A binder for this site faces a problem of mixed chemistry. Exposed rings and nonpolar side chains lie among charged and polar groups, and water is already a good partner for the latter. The binder has to cover the nonpolar surface without stranding the polar groups around it. The target is a glutaredoxin domain-containing protein from Oomycota.

Target sequence: MVSAKESVEAQVAAAPVGVYSKTYCPHSTATKMLLTQLGVRYKVVELDQIPDGSEQQHALEQLTEQKTVPNVFVWGKSIGGNADVQDLHKDGKLEPLLKQHGGL

The starting design is an 82-residue minibinder: SSSAFVRIAERAAERFGVEDPEELAEEFEEELARKLGISEEELDEDYAGDYDYDDDDEEMVALFLRIMGPDFMRLIRRRRAR

Co-folded model of the target and the binder:
Amino acid sequence: MVSAKESVEAQVAAAPVGVYSKTYCPHSTATKMLLTQLGVRYKVVELDQIPDGSEQQHALEQLTEQKTVPNVFVWGKSIGGNADVQDLHKDGKLEPLLKQHGGL
Amino acid sequence: SSSAFVRIAERAAERFGVEDPEELAEEFEEELARKLGISEEELDEDYAGDYDYDDDDEEMVALFLRIMGPDFMRLIRRRRAR
Repeated sequence: MVSAKESVEAQVAAAPVGVYSKTYCPHSTATKMLLTQLGVRYKVVELDQIPDGSEQQHALEQLTEQKTVPNVFVWGKSIGGNADVQDLHKDGKLEPLLKQHGGL
Repeated sequence: SSSAFVRIAERAAERFGVEDPEELAEEFEEELARKLGISEEELDEDYAGDYDYDDDDEEMVALFLRIMGPDFMRLIRRRRAR
């Protein structure tokens, strides 16, 4: 049986860009909309739609010190939540970061 | 209720003539939590993550309306002034 922490570690390693999300969360939705608008290839884990979502959320907090969704990963490293991603975009830094690491 | 539900309720109260948007906000939160099968505390935590960054209320409202469906107007009609 794979632990929630092992699942998170495998998921973030497997995709250039990943988003931990909940389907009802407006901030998660805003992040996904921005990434989609920019043409980014990203994987989504909807924590409210999987059986061990709470356990994965706890593992994410342990690994990143961020409890909340969205939690966005680029090349295995959390870059934060919606506010962080929107700020990077407003500063012109998001697209270069994603191009450097294969998400765009 | 979190500030997100207060903002949604204030817009609805203005548009539909509801007198007490704070009570409407509480009903919106209660009903959304019920529809999602989660506690209000968990819902508040999930809405609170970016409360210092909120420059697009239209997306928040659209998502809320999509999830609430017919229950949005049902709650409005229950609270509309006679």

The binder initially gathers L36, I38, L43 and I67 around the target's Y24, and sets Y47, M60 and L63 against the target's P26. Its acidic side chains pair with nearby target lysines. All structures and outcomes here are computed predictions, with no affinity measurements behind them. Every edit is made to the binder, and each candidate is compared with the current lead, which at first is the starting design.

## Candidate 1

S2->N is predicted to be tolerated, with essentially no change in binding. This position lies in the binder's N-terminal loop, where neither serine nor asparagine keeps in contact with the target. The starting design stays in the lead.

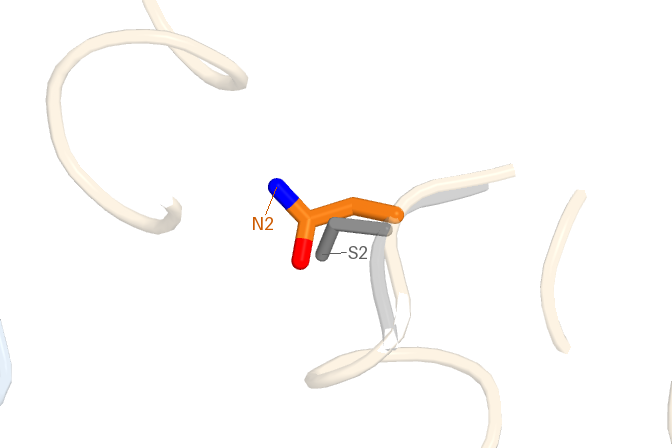
S2->N, with no target residue near enough to draw; close-ups show the old side chain in gray, the new in orange and target residues in blue. Only one of the repeated predictions is pictured each time, with dashes for its possible hydrogen bonds; the description keeps to bonds found in a majority of the models.

## Candidate 2

L63->Y is predicted to be severely damaging. The leucine, in helix 4, rests against the target's P26, whereas the tyrosine variant yields no reliable bound arrangement. A rigid aromatic ring may be too large for this space. Leucine stays.

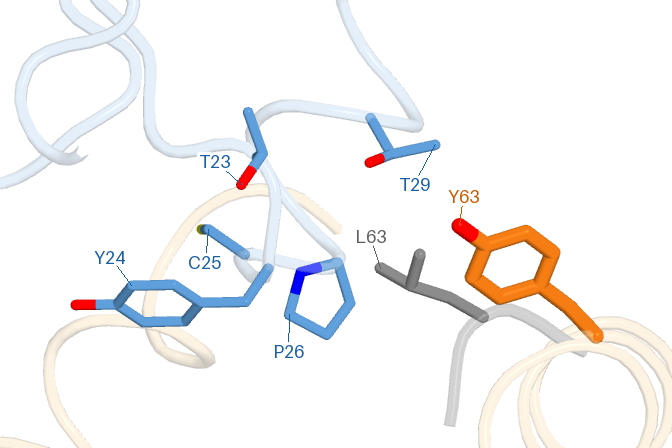
L63->Y, overlaid on the earlier design's pose, near target T23, Y24, C25, P26 and T29.

## Candidate 3

With E59->T, predicted affinity is higher. In helix 4, the glutamate lies against the target's M33, while threonine meets the target's T29 instead. Removing a charge from beside a nonpolar methionine plausibly makes this edge easier to shield from water. This candidate becomes the current lead.

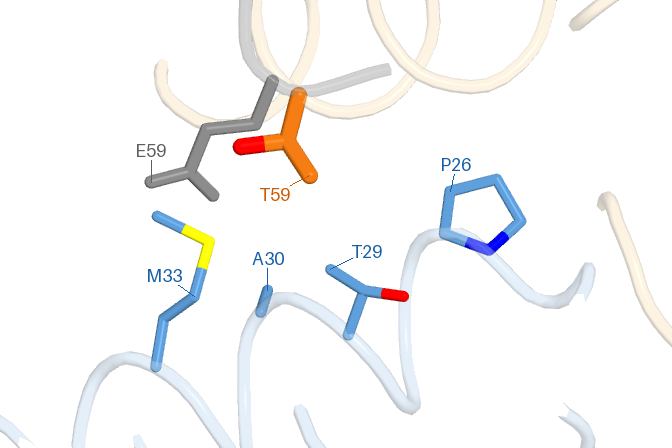
E59->T beside target P26, T29, A30 and M33.

## Candidate 4

E45->K + A48->V is predicted to weaken binding. Both positions are in helix 3. Reversing the charge at 45 removes a salt bridge to the target's K67 and puts a lysine near the target's K22, which also loses its bridge to binder E42. Position 48 keeps its backbone hydrogen bond to the target's H27. Repulsion is a likely cause, though the edits are not tested separately. Neither is kept.

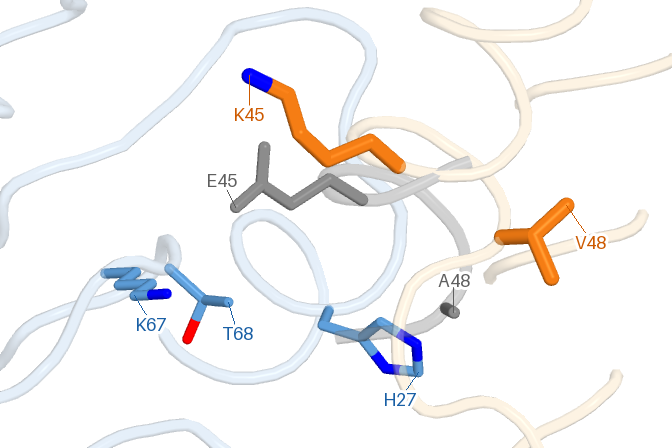
E45->K + A48->V with target H27, K67 and T68.

## Candidate 5

The calculation disfavors E45->Y + Y53->N. Tyrosine at 45 lies against the target's K67 and T68 but cannot reproduce the glutamate's salt bridge. In the binder loop, asparagine at 53 gives up the contacts that tyrosine makes with the target's A83 and Q86. Either loss could account for the result, and the lead is unchanged.

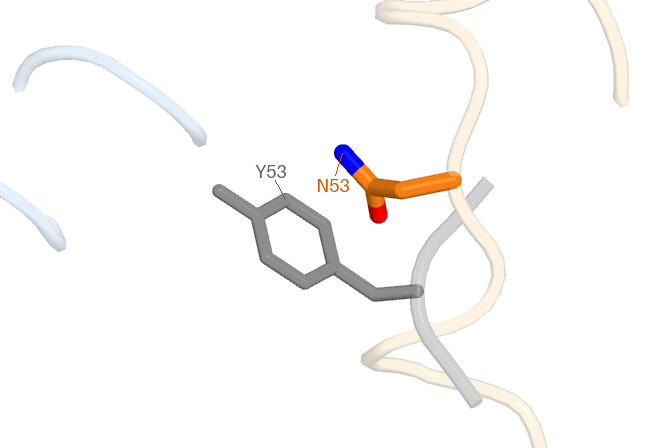
Y53->N, with the old binder overlaid on the new pose and no target residue near enough to draw.

## Candidate 6

Predicted binding is much weaker with L43->Y. This helix 3 leucine is part of the nonpolar cluster around the target's Y24. With tyrosine in its place, the complex cannot be modelled with confidence, perhaps because the larger ring crowds the cluster. The edit is dropped.

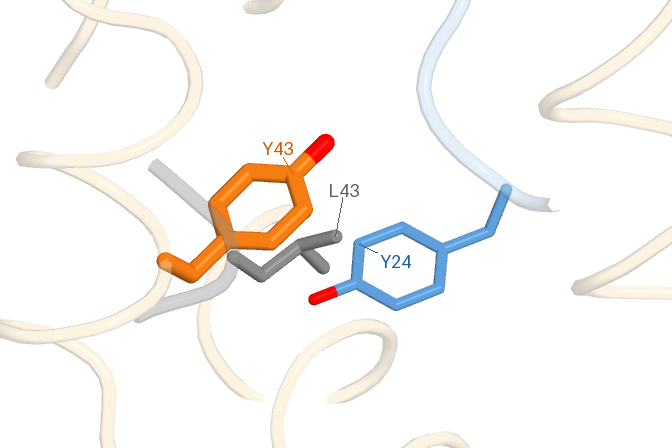
L43->Y next to target Y24.

## Candidate 7

L36->H is predicted to be advantageous. Like leucine, histidine at this helix 2 position contacts the target's Y24, but it offers a flat, more polar ring that may suit a partly exposed tyrosine.

Contacts also shift along helix 4. Binder M60 gains the target's H27, R66 gains M33 and I67 gains P26, while T59 leaves the target's T29. Some of the benefit may therefore come from how the whole binder sits. This candidate takes the lead.

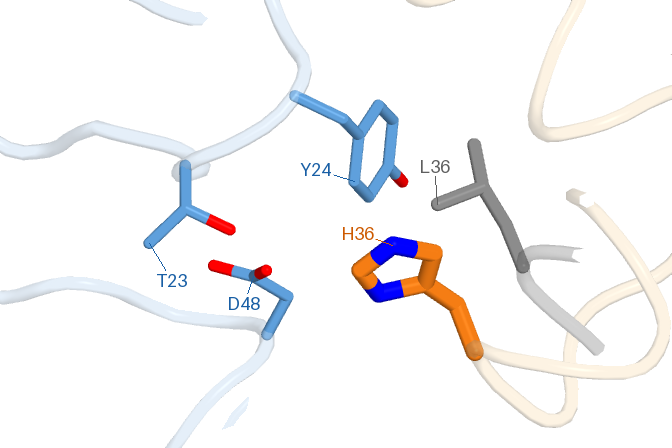
L36->H among target T23, Y24 and D48.

## Candidate 8

For I67->A, predicted affinity is lower. The helix 4 isoleucine spans the target's Y24, P26 and T29, while alanine only grazes T23, Y24 and T29. Binder Y47 also loses its backbone hydrogen bond to the target's H27. New contacts, including a hydrogen bond from binder H36 to the target's D48, apparently do not make up for the missing nonpolar bulk. Isoleucine is retained.

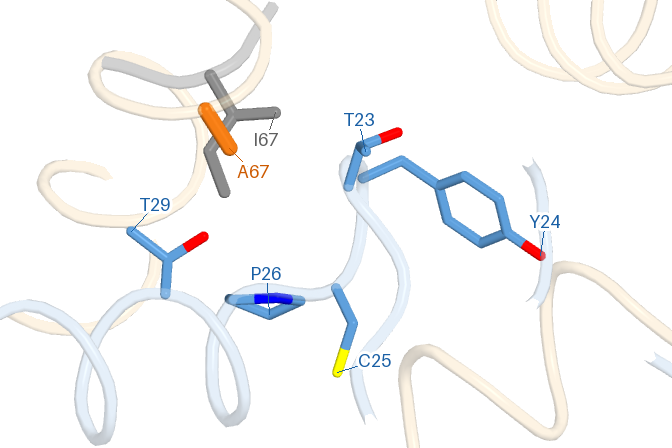
I67->A facing target T23, Y24, C25, P26 and T29.

## Candidate 9

D56->N leaves predicted binding about the same. Neither side chain at this loop position has a lasting contact with the target. A close approach of like charges, binder D50 and target D84, disappears without any clear benefit. The current lead stands.

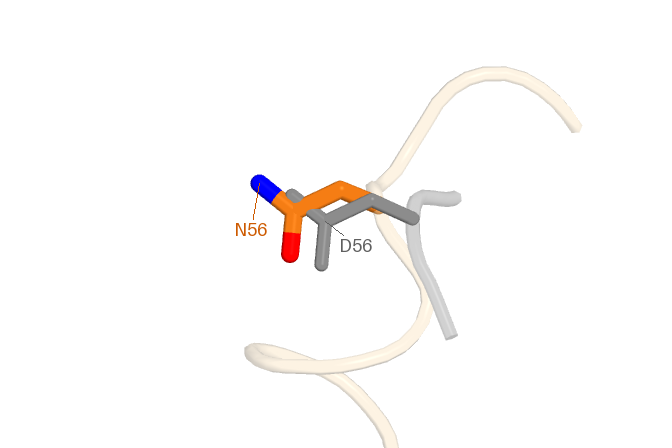
D56->N, with no target residue close enough to appear.

## Candidate 10

L63->W is strongly disfavored by the calculation. Tryptophan extends beyond leucine's partner, the target's P26, to reach T29, A30 and M33, and the binder's 48–53 stretch gains contacts too. The added contacts do not explain the outcome. As with tyrosine, the ring may be too bulky for helix 4 to sit comfortably, so touching more of the target need not mean fitting it better. The edit is discarded.

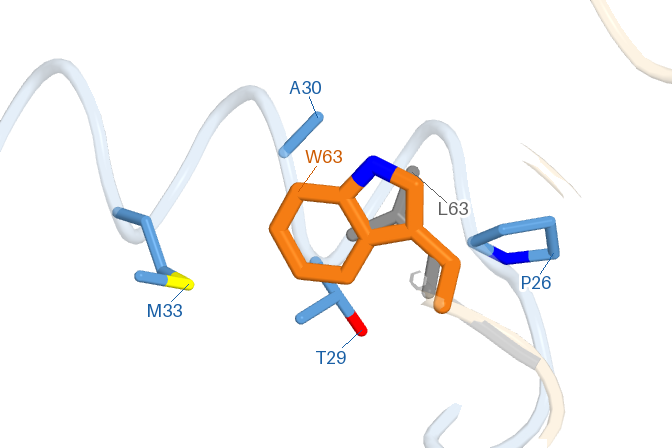
L63->W against target P26, T29, A30 and M33.

## Candidate 11

I67->V is predicted to weaken binding greatly. Valine, just one carbon smaller, still meets the target's Y24 and T29 but no longer reaches P26. Alanine also lacks that contact, suggesting that isoleucine's reach matters. The contacts do not explain why valine fares worse than alanine. The lead keeps I67.

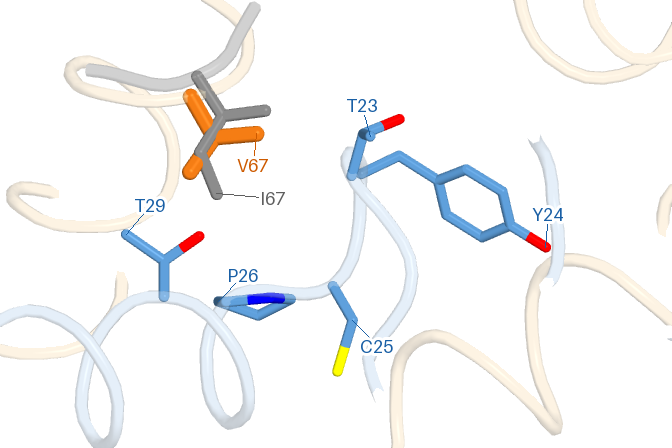
I67->V with target T23, Y24, C25, P26 and T29.

## Candidate 12

Predicted binding is weaker with M60->I. Both side chains reach from helix 4 to the target's P26 and H27. Elsewhere, binder R66 loses the target's M33, while binder D50 and Y53 gain contacts around the target's A83. These changes offer no clear explanation, although flexible methionine may follow the surface better than a β-branched residue. Methionine stays.

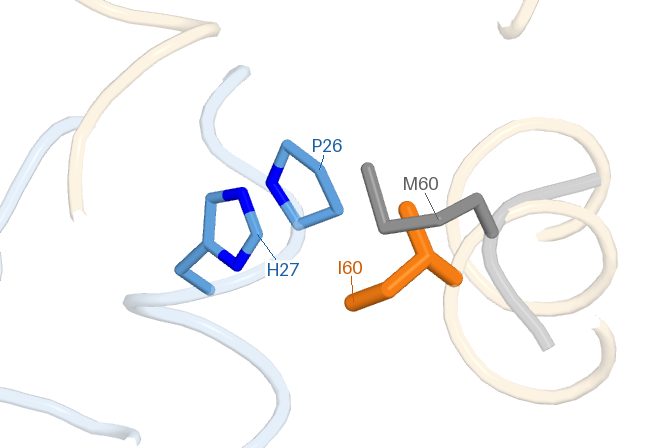
M60->I beside target P26 and H27.

## Candidate 13

The calculation finds Y47->V highly damaging. This helix 3 tyrosine lies against the target's P26 and makes a backbone hydrogen bond with its H27; valine merely brushes H27. Despite new contacts elsewhere, binder L43 also loses the target's Y24, and M60 loses P26. Aromatic rings pair well with proline, and this one probably helps position its neighbors too. The edit is not carried forward.

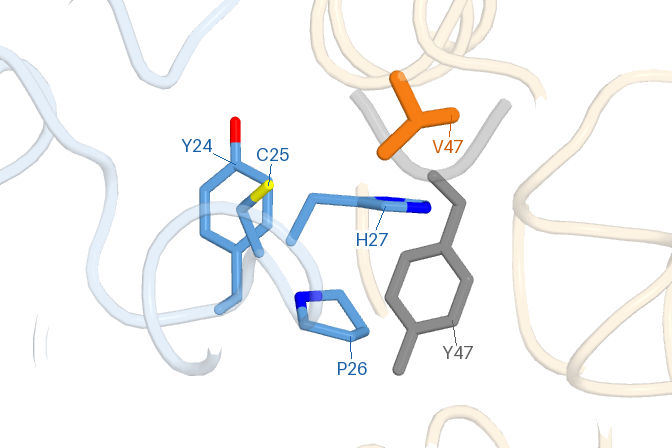
Y47->V near target Y24, C25, P26 and H27.

## Candidate 14

With H36->R + L63->F, predicted affinity is far lower. Arginine preserves the contact with the target's Y24, while phenylalanine spreads over the target's P26, T29, A30 and M33, as tryptophan does. The other aromatic substitutions make position 63 the likelier cause, but arginine's own effect is unknown. Both edits are set aside.

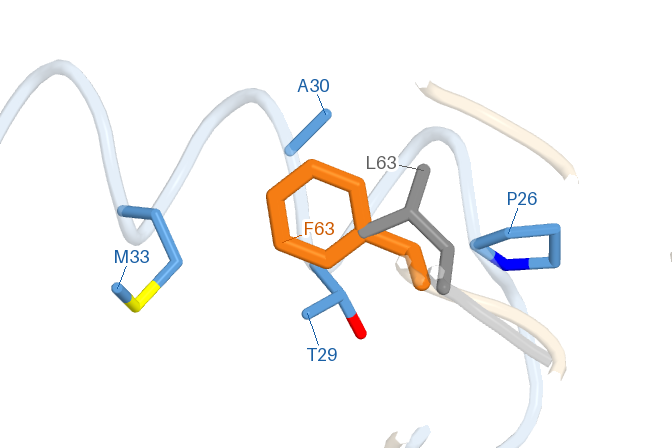
The L63->F edit against target P26, T29, A30 and M33.

## Candidate 15

E42->L is predicted to weaken binding. The helix 3 glutamate forms a salt bridge with the target's K22, whereas leucine finds no stable partner on the target. Binder Y53 gains a contact with the target's A83, but this apparently cannot replace the charge pair. Glutamate is retained.

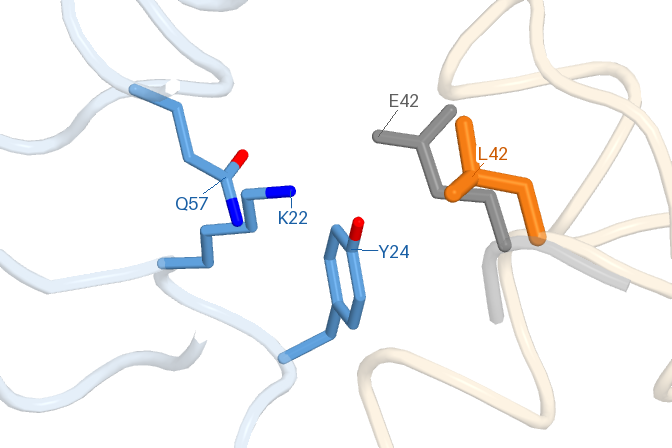
E42->L with target K22, Y24 and Q57.

## Candidate 16

Y53->Q + I67->N is disfavored by the calculation. Here Y53 only skims the target's D87 and K90, and glutamine makes no lasting contact. Asparagine at 67 touches and hydrogen-bonds to the target's T29 but abandons Y24 and P26. The binder gains other contacts while losing its E42 salt bridge and the contact between M60 and target H27. Reduced nonpolar coverage at 67 fits the earlier results, although the paired edits prevent a firm assignment. The lead is unchanged.

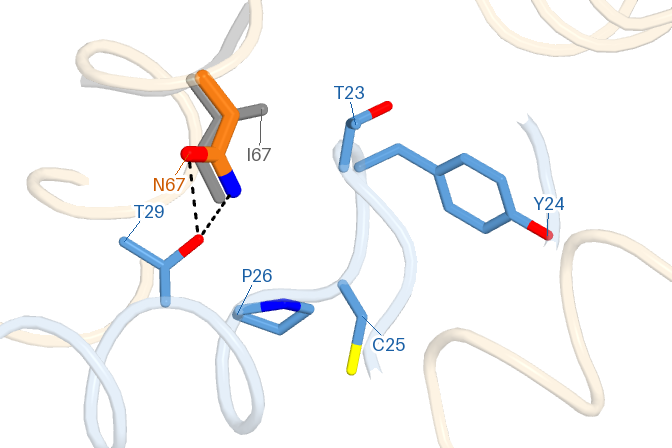
The I67->N edit facing target T23, Y24, C25, P26 and T29.

## Candidate 17

L32->M + M68->L is predicted to strengthen binding. Position 32, in helix 2, has no sustained target contact before or after. In helix 4, M68 grazes the target's Y24, and leucine gives up even that. The only contact gained is between binder Y53 and target A83, which also appears in disfavored candidates. Better packing within the binder is possible, but the contacts leave the gain unexplained, and neither edit can be credited alone. Both are carried forward.

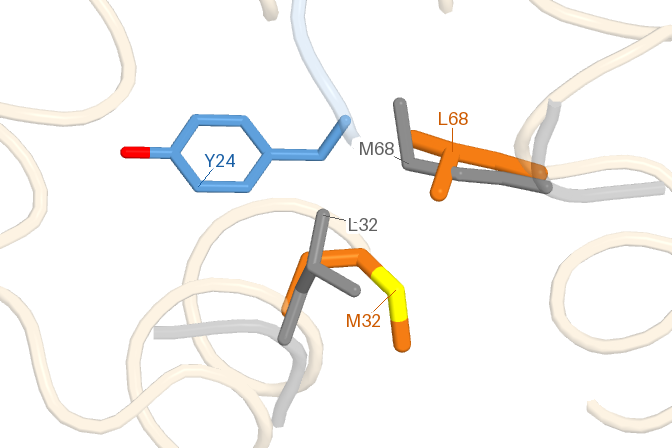
L32->M + M68->L with target Y24.

## The resulting design

Candidate 17 is the best design overall, carrying L32->M + L36->H + E59->T + M68->L. Its predicted binding is much stronger than that of the starting design, and its interface is modelled with confidence.

Final sequence: SSSAFVRIAERAAERFGVEDPEELAEEFEEEMARKHGISEEELDEDYAGDYDYDDDDETMVALFLRILGPDFMRLIRRRRAR

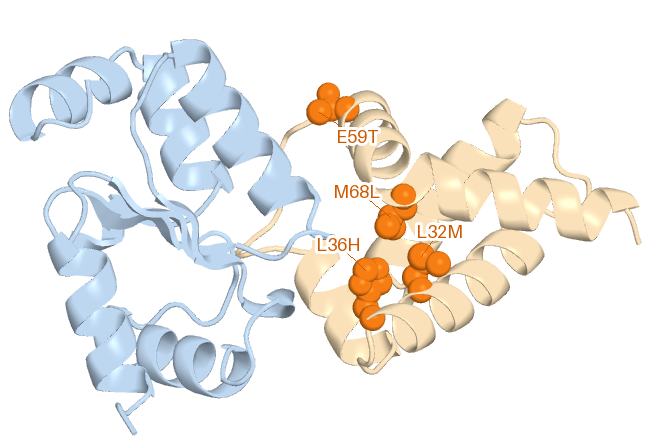
The final complex, with the target in pale blue, the binder in pale orange and the changed side chains as orange spheres.

## What this target wants

The predictions favor close, carefully sized packing around the target's Y24 and P26. On the binder, H36, I38 and L43 surround Y24, with histidine preferred to leucine at 36. Aromatic Y47, flexible M60 and aliphatic L63 cover P26. Isoleucine at 67 links the two patches and also reaches the target's T29.

At the edges, the predictions favor acidic side chains facing the target's lysines: binder E42 and D46 at K22, and E45 at K67. Only E42 is tested alone. Threonine is preferred to glutamate at binder position 59. Binder Y51 and Y53 rest against the target's A83, and R66 against M33, though their individual importance is not established.

The changes to avoid, according to the calculations, are aromatic rings at binder position 63, tyrosine at 43, smaller side chains at 47 or 67, isoleucine at 60, and removal of the acids that pair with the target's lysines.